Designing an antibody Fv against L-2,4-diaminobutyric acid acetyltransferase

How can an antibody grip a surface that mixes charged side chains, exposed loop backbone and small nonpolar patches on helices? That is the problem posed by this site on L-2,4-diaminobutyric acid acetyltransferase from Acidimicrobiales. Every structure here, and every rise, fall or tie in binding, is computed rather than measured.

Target: MTTTTPTSAAGPAGATGPTFRAPTASDGPAMWDLARASGLDENSPYAYVMWGEYHAGTSVVAVDDDGDLVGFVMGFRVPAAPETVFVWQVATSEACRGQGIAARLLDSLVERTGAEAVEATVTPGNDPSAALFRGLGKRHGKRVEETPLFAEDLFPGDHEAEVRFRIPVGTP

Starting Fv, the first lead: VH: QVQLKESGPGLVQPSQTLSLTCTVSGFSLSKSGVNWVRQATGRGLEWMGGVFDNGKTLYNSALKSRLTITRDTSKSQVFLKMHSLQSEDTATYYCARDRGDGGYDPYGMDAWGQGTTVTVSS VL: DIQMTQSPASLSASLGETVTIECRASEDVLMYLAWYQQKPGKSPQLLIYNTDDLETGVPSRFSGSGSGTQYSLKINSLQSEDVASYFCQHTLRSPTTFGGGTKLELK

Numbering runs sequentially along each chain, not by an antibody scheme.

1. Problem: If we introduce heavy-chain N54->S and D105->E, does predicted binding go down? Solution: No, it goes up. In CDR-H2, S54 keeps asparagine's hydrogen bond to target E94 and adds packing. In CDR-H3, the longer E105 retains backbone hydrogen bonds to target G98 and G100, adds one to Q99, and gains packing against R97 and G100. Neither mutation can be credited alone; both carry forward.

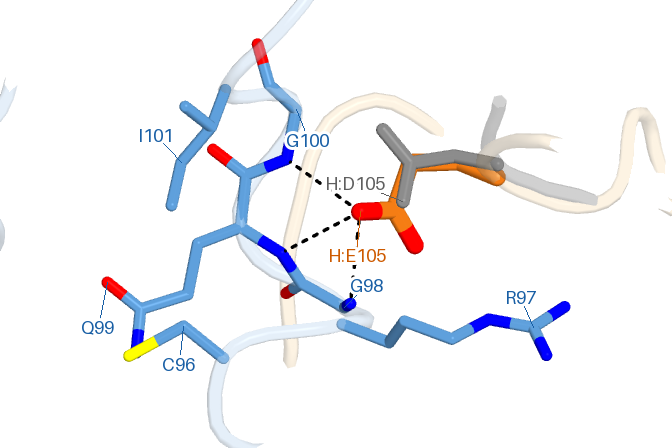
Heavy-chain D105->E beside target residues C96 to I101, with the old side chain gray, the new one orange and the target blue. Only one of the repeated predictions is pictured each time, with dashes for its possible hydrogen bonds; the discussion ignores those that don't recur across predictions.

2. Problem: Say whether light-chain Y32->N raises predicted binding. Solution: It doesn't; it lowers it sharply. The CDR-L1 tyrosine rests against A103 on a target helix, whereas asparagine makes no lasting contact. A small polar amide probably cannot replace the ring's reach and nonpolar surface. Y32 stays.

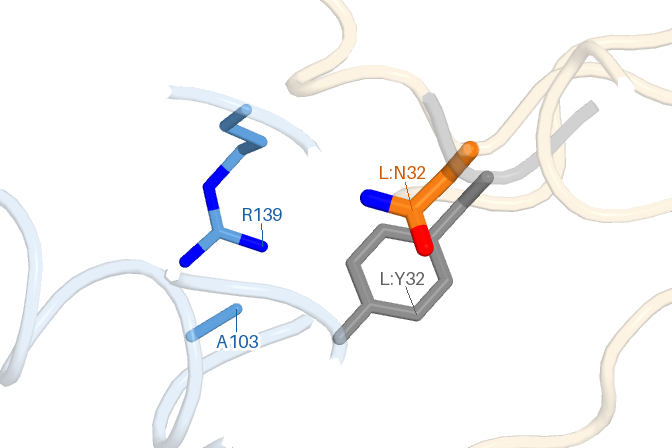
Light-chain Y32->N with target A103 and R139.

3. Problem: With light-chain L30->D, is modelled binding tightened or loosened? Solution: Greatly loosened, by the look of it. This CDR-L1 leucine packs against target R139. Aspartate might seem a natural partner for arginine, but the mutant cannot be placed reliably on the target. Perhaps nonpolar contact matters more here than opposite charge. L30 stays.

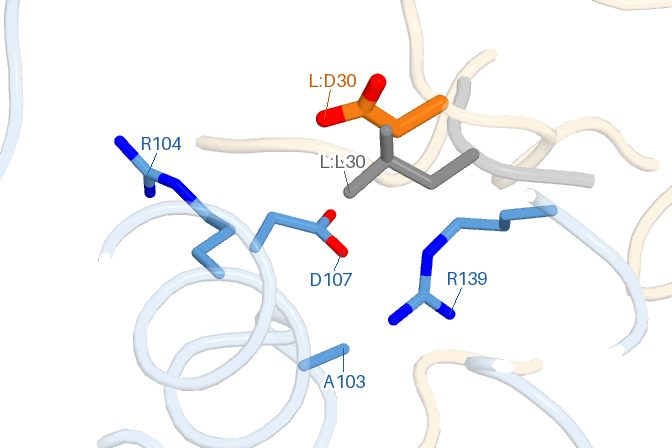
Light-chain L30->D with target A103, R104, D107 and R139.

4. Problem: If heavy-chain Y104->F and light-chain L30->D were the only differences from the current lead, would predicted binding remain the same? Solution: No, it would fall steeply. In the lead, Y104 of CDR-H3 lies against target A102, P128 and L132; the mutant has no dependable pose. Since L30->D is damaging alone, we cannot tell whether the tyrosine's hydroxyl matters. Neither mutation is kept.

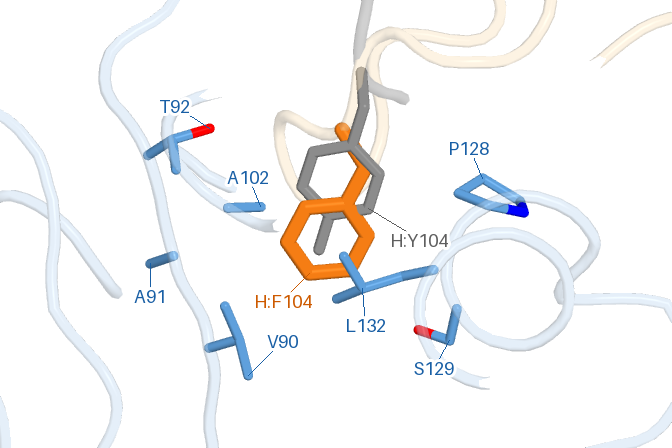
Heavy-chain Y104->F with target V90, T92, A102, P128 and L132.

5. Problem: Does heavy-chain Y104->E compromise predicted recognition of the target? Solution: Yes, severely. Tyrosine covers the nonpolar patch of target A102, P128 and L132 and makes a backbone hydrogen bond with R97. With glutamate, no trustworthy pose emerges, plausibly because a charge is a poor substitute for a ring on that patch. Y104 stays.

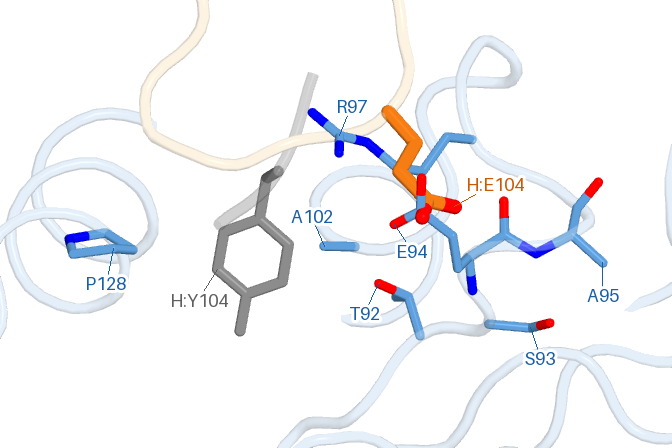
Heavy-chain Y104->E, overlaid on the current lead's pose, with target T92, R97, A102 and P128.

6. Problem: Does heavy-chain G103->M do anything to predicted binding at all? Solution: Not really, it's neutral. The CDR-H3 glycine only grazes target P128, while methionine packs against it. There is room for a side chain, but the added contact brings no clear benefit, and the lead is unchanged.

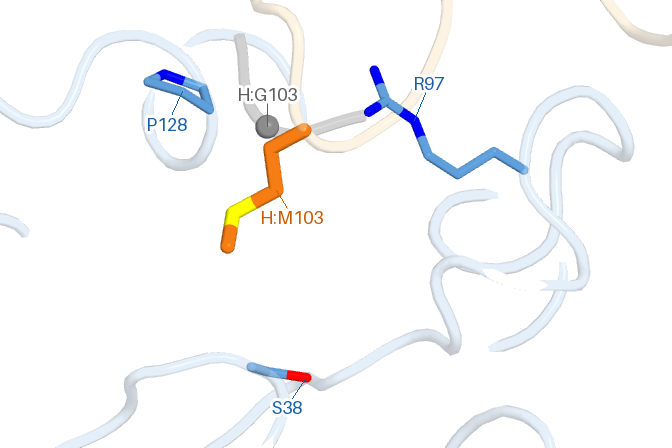
Heavy-chain G103->M with target S38, R97 and P128.

7. Problem: So if we introduce light-chain L30->F, does computed binding go down? Solution: Yes, it drops a long way. Leucine's packing against target R139 gives way to an uncertain pose. Phenylalanine is also nonpolar, so the position seems to depend on size and shape as well. L30 stays.

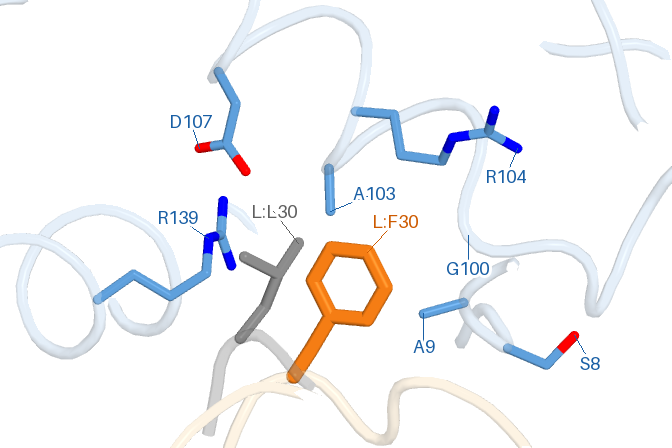
Light-chain L30->F with target A103, R104, D107 and R139.

8. Problem: Say whether light-chain R93->Q raises predicted binding. Solution: It does. This CDR-L3 position still packs against target Q99, and glutamine adds a hydrogen bond to target R104. A neutral amide can accept that bond, whereas arginine likely brings an unwelcome second positive charge. The mutant becomes the current lead.

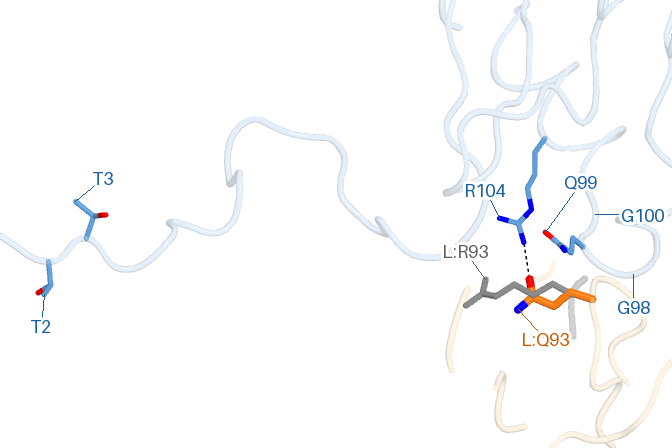
Light-chain R93->Q with target G98, Q99, G100 and R104.

9. Problem: With heavy-chain L58->F and light-chain L30->E, is modelled binding tightened or loosened? Solution: Much loosened, it appears. In the lead, L58 of CDR-H2 just brushes target R97 and G98, while L30 meets R139; the mutant finds no convincing pose. Earlier L30 replacements make glutamate a suspect, but the two effects cannot be separated. Neither mutation is kept.

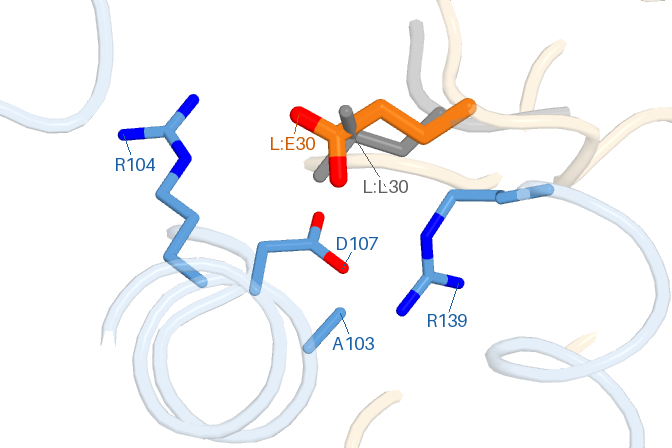
Light-chain L30->E with target A103, R104, D107 and R139.

10. Problem: If light-chain L92->A were the only difference from the current lead, would predicted binding remain the same? Solution: No, it would decrease. This CDR-L3 position loses its backbone-to-backbone hydrogen bond with target G100, and neighboring Q93 loses its bond to target R104. A new bond from heavy-chain Y104 to the target V90 backbone does not compensate. Leucine may hold its loop in register, and it stays.

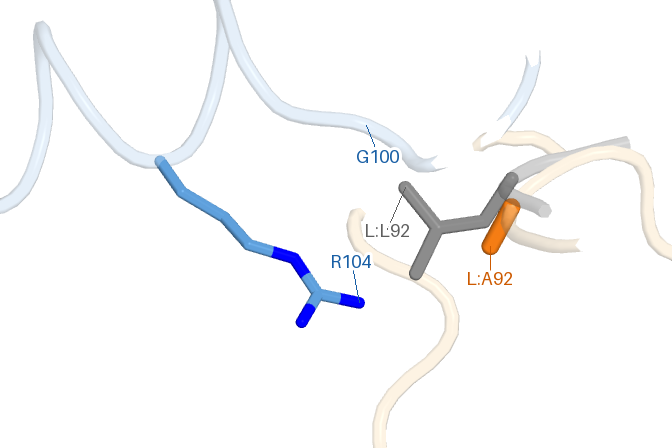
Light-chain L92->A with target G100 and R104.

11. Problem: Does heavy-chain G108->D compromise predicted recognition of the target? Solution: No, recognition improves. Neither residue makes steady contact with the target, but adjacent heavy-chain Y107 now packs against target G98 and hydrogen-bonds to its backbone. The effect is presumably indirect, with aspartate favoring a useful CDR-H3 shape. This mutant becomes the current lead.

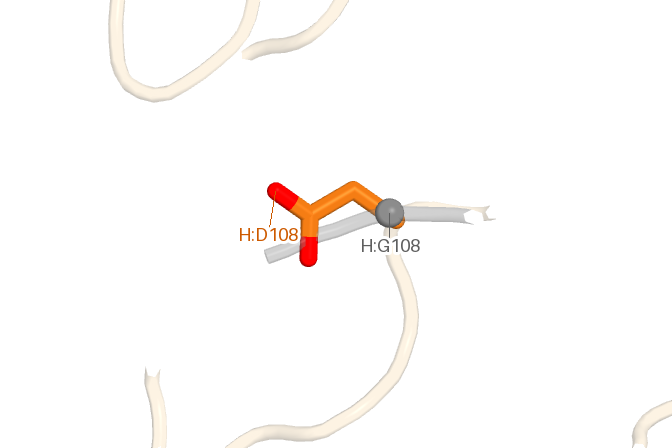
Heavy-chain G108->D, with no target residue near enough to draw.

12. Problem: Does heavy-chain G103->P do anything to computed binding at all? Solution: Not appreciably. Proline packs against target P128, and heavy-chain G102 gains a backbone hydrogen bond with target R97. However, heavy-chain E105 loses its packing on target G98 and G100 and its bond to G100. The gains and losses may cancel; G103 stays.

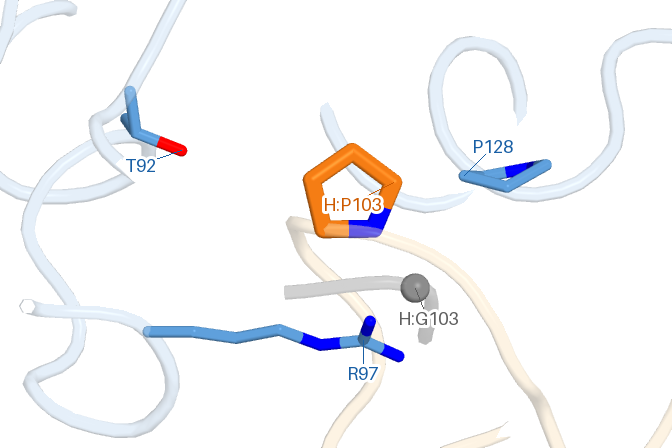
Heavy-chain G103->P with target T92, R97 and P128.

13. Problem: If we introduce heavy-chain D53->Y and light-chain L92->F, does predicted binding go down? Solution: Yes, it drops heavily. Tyrosine cannot form the CDR-H2 aspartate's salt bridge with target R97. F92 packs against target G100 and R104 but loses the backbone bond to G100. Heavy-chain K56 also releases target A95, and heavy-chain E105 stops packing on G98. Either mutation could be responsible, and neither is kept.

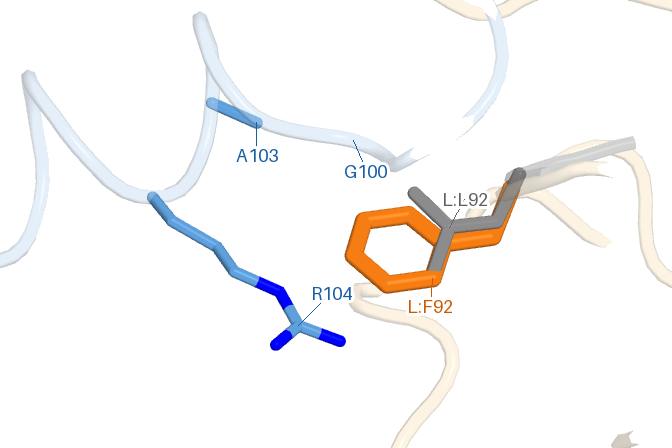
Light-chain L92->F with target G100, A103 and R104.

14. Problem: Say whether heavy-chain K56->Q raises predicted binding. Solution: It doesn't; binding is essentially flat. The CDR-H2 lysine packs against target E94 and A95 and hydrogen-bonds to the A95 backbone. Glutamine packs against E94 and bonds to that residue's backbone instead, so the positive charge seems dispensable. The lead keeps K56.

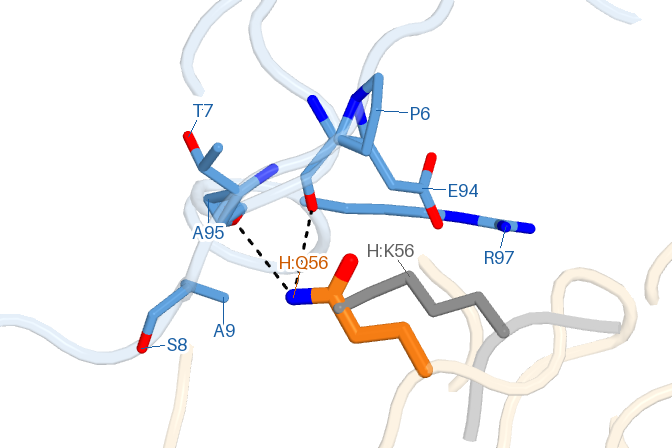
Heavy-chain K56->Q with target E94, A95 and R97.

The best design is mutant 11, carrying heavy-chain N54->S, D105->E and G108->D with light-chain R93->Q. Its interface is confidently modelled, and its predicted binding is far better than the start's.

Final design: VH: QVQLKESGPGLVQPSQTLSLTCTVSGFSLSKSGVNWVRQATGRGLEWMGGVFDSGKTLYNSALKSRLTITRDTSKSQVFLKMHSLQSEDTATYYCARDRGDGGYEPYDMDAWGQGTTVTVSS VL: DIQMTQSPASLSASLGETVTIECRASEDVLMYLAWYQQKPGKSPQLLIYNTDDLETGVPSRFSGSGSGTQYSLKINSLQSEDVASYFCQHTLQSPTTFGGGTKLELK

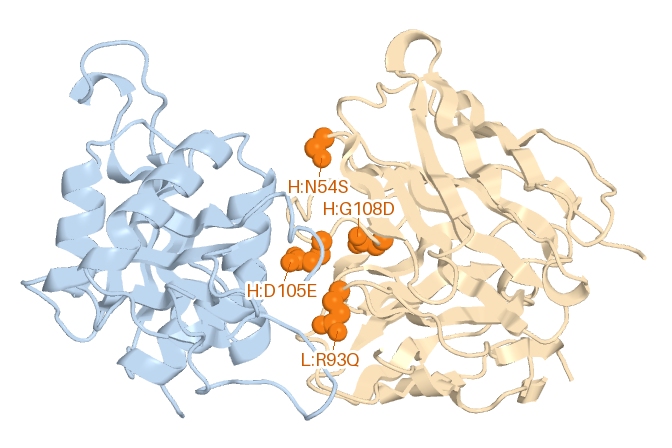
The whole final complex, with the target pale blue, the binder pale orange and side chains that differ from the start as orange spheres.

What does this target want? The predictions favor hydrogen bonds to its loop backbone at G98 and G100, supplied by heavy-chain E105 and Y107 and the backbones of light-chain L92 and S94. Heavy-chain D108 appears to help indirectly. They also favor nonpolar cover for the helices: the heavy-chain Y104 ring on target A102, P128 and L132, the light-chain Y32 ring on A103, and light-chain L30 against R139.

Among polar partners, neutral light-chain Q93 is favored beside target R104. The modelled interface also pairs heavy-chain D53 with target R97, heavy-chain S54 with E94, and light-chain D52 and D53 with K138, though none of these is tested alone. Heavy-chain positions 56 and 103 tolerate the replacements tried, without gain. The predictions argue against shrinking light-chain Y32 or L92, charging heavy-chain position 104, or replacing light-chain L30 with an acid or a bulky ring.